Scientist: Which surface does this 88-residue minibinder cover on its target, a DprA winged helix domain-containing protein from the Terrabacteria group?

Target: MLLPNKLFSYSETALSKIPYVLEVLDEPLSPSEILHSIGGVLGGPLELIYALDILYALGEIRLIENEGRITRCSKK

Starting binder: PTLFDQIVIASISFIREAKRAGLPGLIIYISLLIIAAYAMDDLDEAEKSLKEIKKRALKAAKGHPKIRRLVKRLYRLFLAYLNERKAK

Modelled complex:
């Protein structure tokens, strides 16, 4: 069974990556392209999955379905 | 598309469908699948956890066939990643 405090810890780390993810999304990118653009300095793929899921839930990114690419929402 | 791409895209699709169905609480199951597949060191316990999370998510998504298909797809994708870890 998964430990609740690990879930919380990974969520906190993912929040710290959000500014970096938004910075690289000045053009549509696949999740793998985002991972390579951020590099290993910010942790690994687990934290990026969380950051992207959080950003999607917040309405900050959207998926370009037939390309598998992620882009910023221009909802302002 | 890489396995990582497929996992991320499927997780976003699951979140979208959970929100559309008025079941935003299902989003916790994505977090649990991620931890089981990517963060657990004991790979046999990780596989058991993936199976249990799938079972609970399917129960919670009863009556929502799109969401249930996405749960099964996410399970298969995360299991594929876990099996790559085992092969190293």

Colleague: A largely helical, hydrophobic face dotted with polar groups, met mainly by the binder's first two helices. All structures and outcomes here are computed, with nothing measured in a lab.

Scientist: Take I12N/S13Y in helix 1. Binder I12 rests on target Y56, and S13 grazes target L63. Does the binder become less sticky?

Colleague: Yes, it is predicted to be far less sticky, and no reliable bound arrangement emerges. Putting a polar amide against a hydrophobic patch may be responsible, though S13Y could contribute.

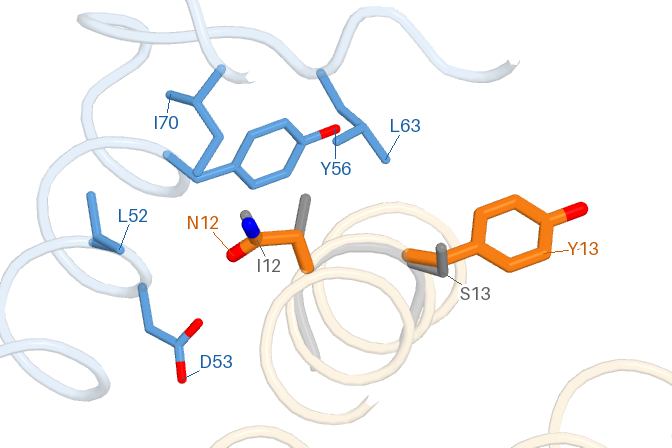
I12N/S13Y overlaid on the starting pose near target Y56 and L63, with old side chains gray, new ones orange and target residues blue. Throughout, dashed lines are the polar contacts of just the one model drawn; the text follows the consensus of the predictions, so the two can differ.

Scientist: I12F/I53V changes that same isoleucine and a helix 3 residue with no stable target contact. Would dropping it mean missing a better binder?

Colleague: Yes, keep it; predicted binding improves, making this the parent for subsequent mutations. F12 reaches target L52, Y56, I61, L63 and I70, although binder R16 loses its salt bridge to target E65. The ring probably fills a hydrophobic pocket, but its effect isn't separated from I53V.

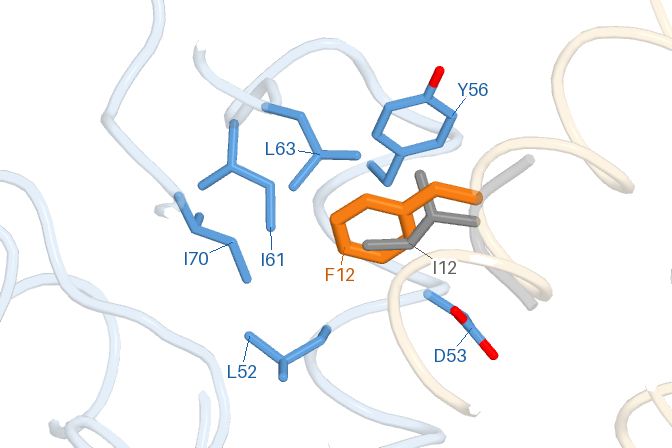
I12F among target L52, Y56, I61, L63 and I70.

Scientist: In helix 2, binder I34 touches target Y10, L46, I49 and Y50, while I35 touches target L7 and Y10. Is I34V/I35V likely to reinforce the interaction?

Colleague: No, it is predicted to stay much as it is. V34 keeps only target L46 and V35 only target L7, suggesting the lost contacts add little overall.

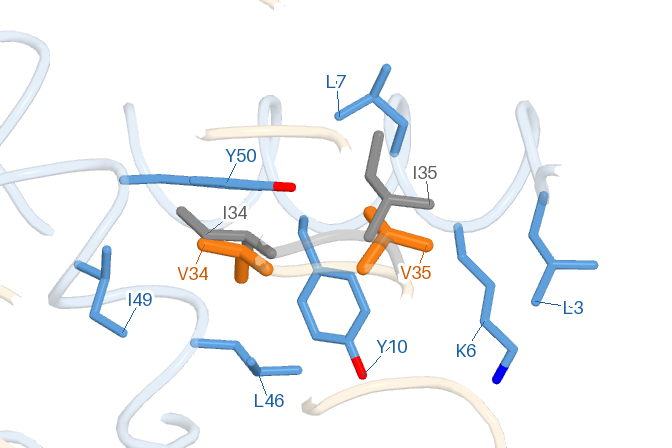
I34V/I35V beside target L7, Y10, L46, I49 and Y50.

Scientist: I35F/K88Q replaces the isoleucine on target L7 and Y10, plus the binder's terminal lysine, which has no lasting contact. How is the thermodynamic favourability of binding affected?

Colleague: It goes up in the prediction, and this becomes the parent. F35 keeps both neighbours and adds target K6, while Q88 stays free. The broader ring may cover this patch better, though the mutations are only seen together.

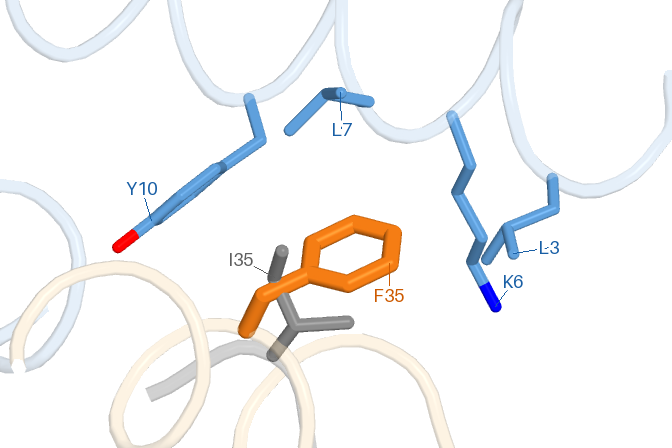
I35F beside target K6, L7 and Y10.

Scientist: Binder S11 hydrogen-bonds to target D53, and F35 covers target K6, L7 and Y10. Is S11G/F35R less sticky?

Colleague: No, about equally sticky as modelled, so the parent stays. G11 hardly reaches D53 and R35 retains only L7, while binder Y38 gains a hydrogen bond to target E47, possibly compensating.

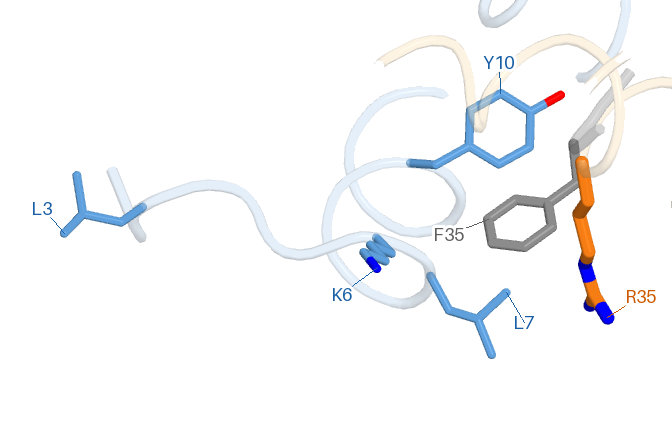
F35R near target K6, L7 and Y10.

Scientist: Binder T2 hydrogen-bonds to target S32, and V8 sits against target P31 and L52. Would skipping T2F/V8Y cost me a better binder?

Colleague: No, drop it; predicted binding declines sharply. F2 loses the hydrogen bond. Y8 adds target I49 and I70, but binder F12 shifts off target L52 and I61. The tyrosine may crowd the neighbouring ring, and the lost bond may also matter.

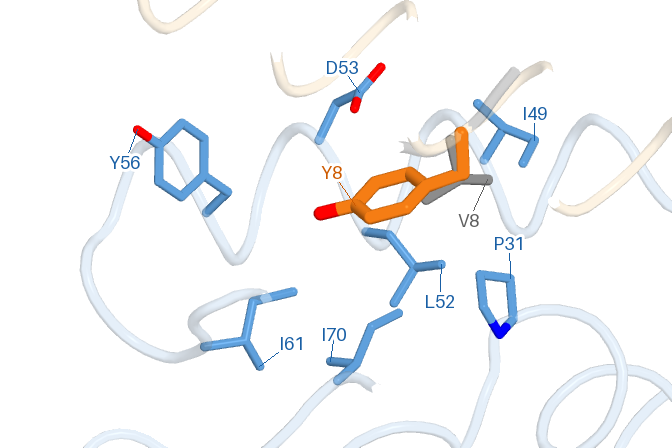
V8Y among target P31, I49, L52 and I70.

Scientist: Binder F4 nestles among target P31, L35, P45, L48 and I49, and F12 occupies the pocket by target Y56. Should F4M/F12L reinforce the interaction?

Colleague: No, it is expected to undermine it. M4 keeps the same partners, whereas L12 touches only target D53 and Y56. Leucine probably underfills the pocket, although methionine could carry its own cost.

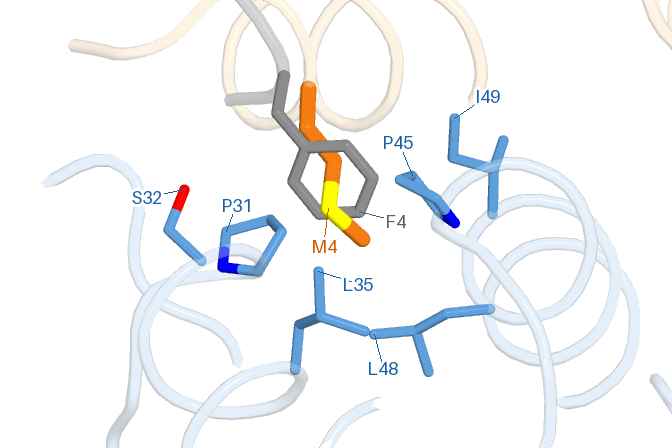
F4M among target P31, L35, P45, L48 and I49.

Scientist: Binder D5 touches target P31 and hydrogen-bonds to target S32's backbone and side chain. Binder F78, in helix 4, skims target L46 and I49. What does D5A/F78W do to favourability?

Colleague: Computed favourability goes down. W78 settles against L46 and I49, but A5 keeps only P31, and binder S11 loses its bond to target D53. The added packing seemingly cannot repay the lost hydrogen bonds.

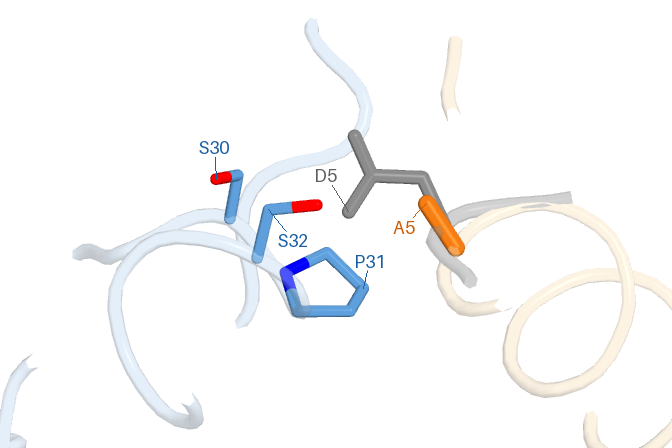
D5A beside target S30, P31 and S32.

Scientist: F12L/Y81L replaces the pocket ring and a helix 4 tyrosine lying on target L46. Does stickiness fall?

Colleague: Yes, the predicted fall is large. L81 still meets L46, while L12 touches target D53, Y56 and I70 but misses L52 and I61. Both F12L variants suffer, which points to the missing ring, though neither isolates it. The contacts don't clearly explain why this one suffers more.

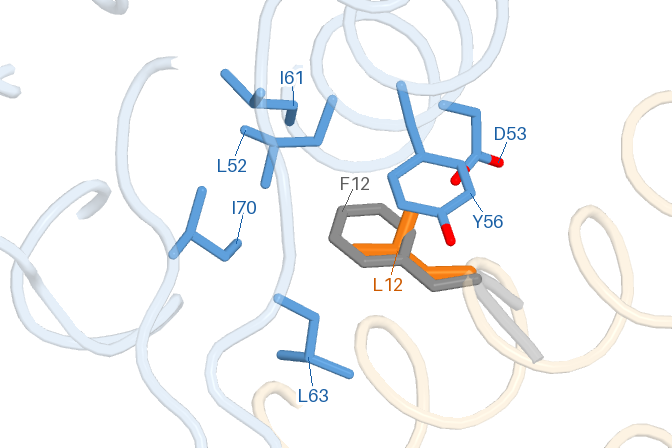
F12L among target L52, D53, Y56, I61 and I70.

Scientist: Binder L32 has no regular target partner, while I34 meets target Y10, L46, I49 and Y50. Would leaving out L32E/I34A mean missing a better binder?

Colleague: Yes, it is predicted to bind better and becomes the parent. E32 just brushes target M1, and A34 skims target L46 and Y50. Meanwhile binder S31 gains a backbone hydrogen bond to Y50, and binder Y38 gains target P45 and I49. Alanine may let helix 2 seat differently, but the glutamate could also contribute.

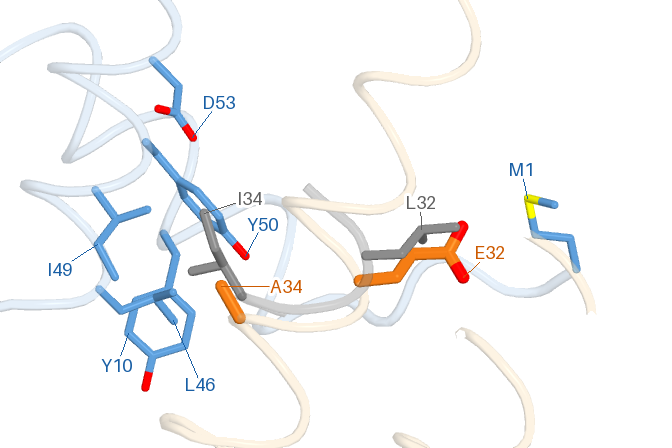
L32E/I34A near target M1, Y10, L46, I49 and Y50.

Scientist: Binder I15 lies across target D53, Y56 and A57, and binder I30 grazes D53. Is I15R/I30N likely to strengthen the interaction?

Colleague: No, the prediction is weaker binding. R15 forms a salt bridge with D53 but leaves A57, and binder S11 and K19 lose their hydrogen bonds. The new charge pair may not make up for disturbed packing along helix 1.

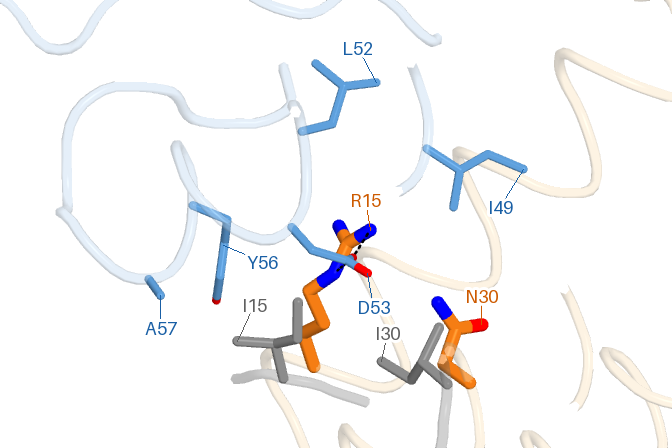
I15R/I30N near target I49, D53, Y56 and A57.

Scientist: S11A/A87S removes the hydroxyl bonded to target D53 and alters a helix 4 residue outside the interface. How does favourability respond?

Colleague: It is essentially unaffected in the model. A11 only brushes D53, so that hydrogen bond looks dispensable, as the glycine variant also suggests.

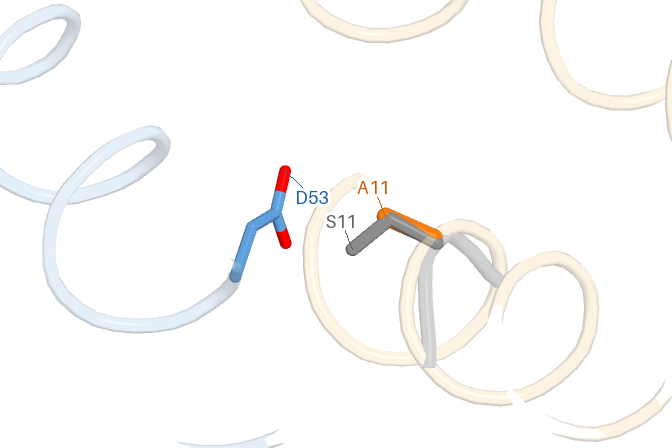
S11A beside target D53.

Scientist: Binder R16 leans on target Y56, and E32 hardly reaches target M1. Does R16D/E32R make the binder less sticky?

Colleague: No, predicted stickiness is about equal. D16 still touches Y56 and hydrogen-bonds to it, while R32 finds no stable partner. Neither position appears to demand a particular charge.

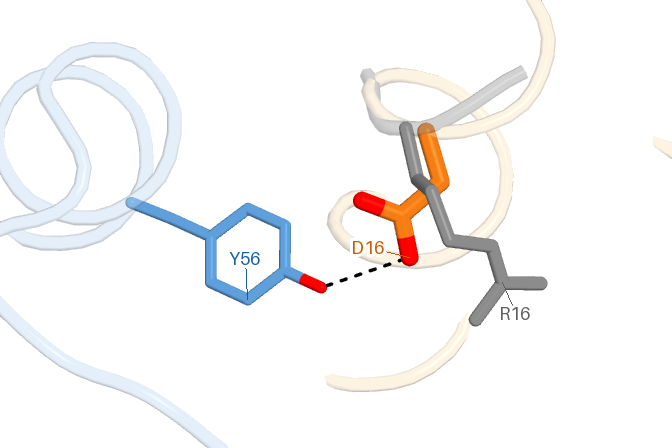
R16D beside target Y56.

Scientist: Binder L33 makes no consistent target contact, and F35 covers target K6, L7 and Y10. If I drop L33F/F35L, do I miss a better binder?

Colleague: No, it is expected to bind about the same. F33 stays out of the interface, and L35 keeps L7 and Y10, which apparently suffices.

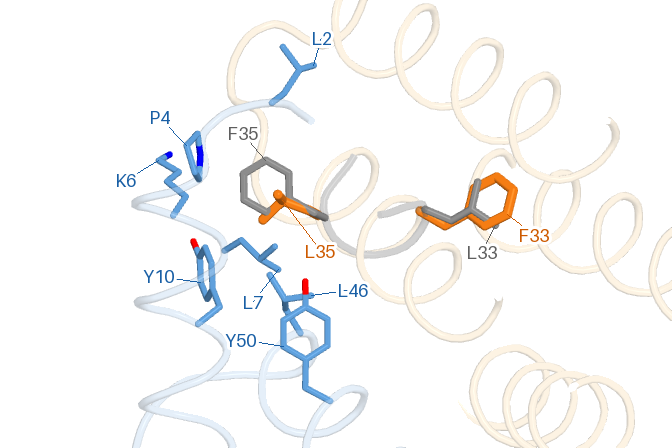
L33F/F35L with target K6, L7 and Y10.

Scientist: Binder F12 fills its pocket, and Y38 lies over target P45, L46 and I49. Might F12R/Y38R reinforce the interaction?

Colleague: No, predicted binding is severely undermined, with no dependable placement of the binder. Burying charges in these hydrophobic patches is probably costly, though the blame can't be divided.

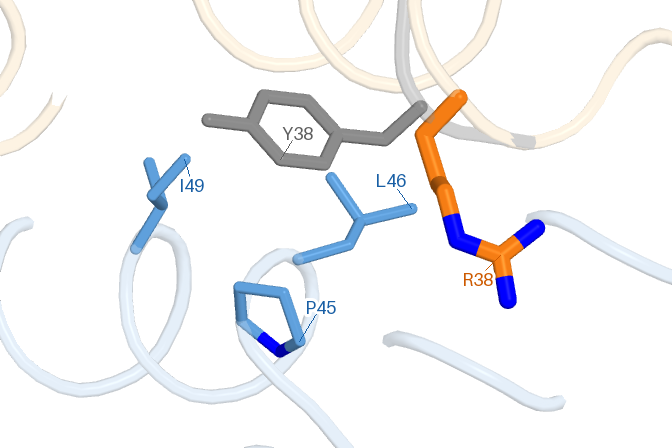
Y38R overlaid on the parent's pose near target P45, L46 and I49.

Scientist: Binder I7 grazes target I49, while S31 touches target Y50 and hydrogen-bonds to it through the binder's backbone. How does I7K/S31V affect favourability?

Colleague: Computed favourability stays about level. K7 has no steady partner, and V31 preserves both interactions with Y50, presumably because a backbone bond needs no serine hydroxyl.

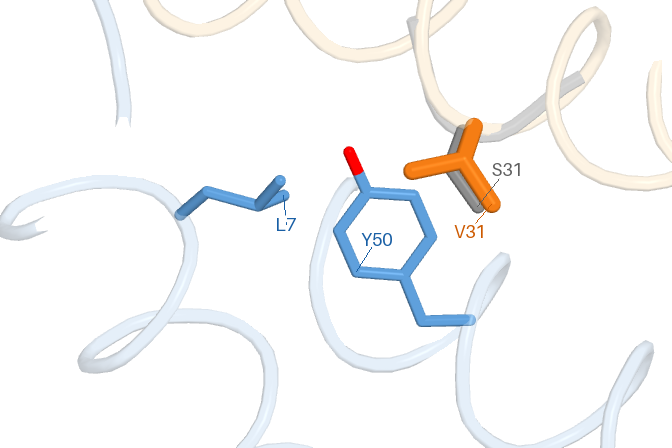
S31V beside target L7 and Y50.

Scientist: S31V/F35Y changes that serine on target Y50 and the ring on target K6, L7 and Y10. Is it less sticky?

Colleague: No, it is modelled as similarly sticky. V31 adds target L7 and Y35 adds target P4, perhaps too peripherally to matter.

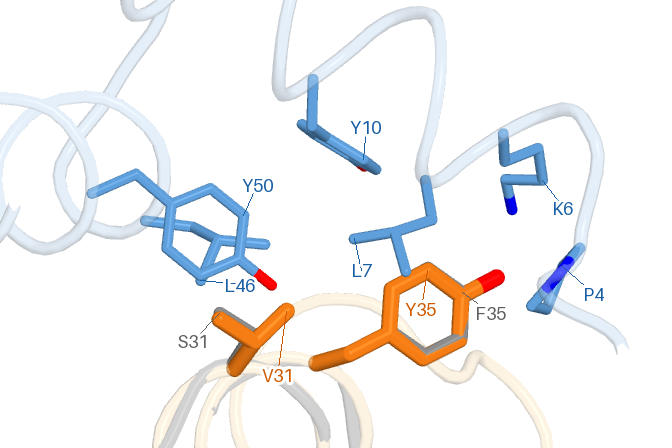
S31V/F35Y near target P4, K6, L7, Y10 and Y50.

Scientist: Binder K19 hydrogen-bonds to the backbone of target A57, and F35 covers the same patch around target L7. Would omitting K19M/F35V forfeit a better binder?

Colleague: No, predicted binding is about the same. M19 rests against A57, and V35 touches target L2 and Y10. Both sites seem to accept alternative contacts.

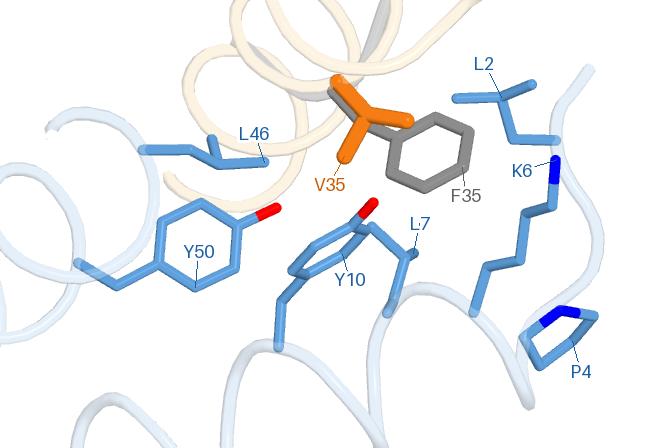
F35V near target L2, K6, L7 and Y10.

Scientist: Which design comes out best overall?

Colleague: The one carrying I12F/I53V, I35F/K88Q and L32E/I34A. It has a confidently modelled interface and is predicted to bind far better than the start.

Its sequence: PTLFDQIVIASFSFIREAKRAGLPGLIIYISELAFAAYAMDDLDEAEKSLKEVKKRALKAAKGHPKIRRLVKRLYRLFLAYLNERKAQ

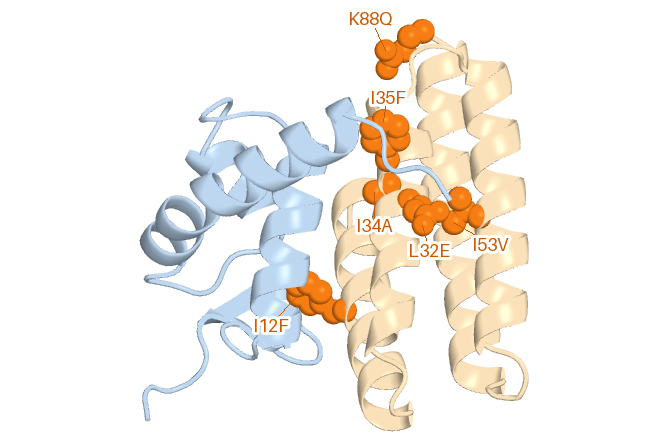
The final complex, with the target pale blue, the binder pale orange and side chains differing from the start as orange spheres.

Scientist: So what does this target want from a binder?

Colleague: Allowing for the paired mutations, the predictions favor a hydrophobic core: an aromatic ring at binder position 12 among target L52, Y56, I61, L63 and I70, with bulky nonpolar surfaces from binder F4 and Y38 around target P45 and I49. They also favor a compact V8, a nonpolar I15, and binder T2 and D5 hydrogen-bonding to target S32. A small residue suffices at binder position 34, while positions 11, 16, 19, 31 and 35 tolerate change.

They disfavor leucine or polar residues at position 12, arginine at 15 or 38, a bulky ring at 8, and giving up the hydrogen bonds to target S32.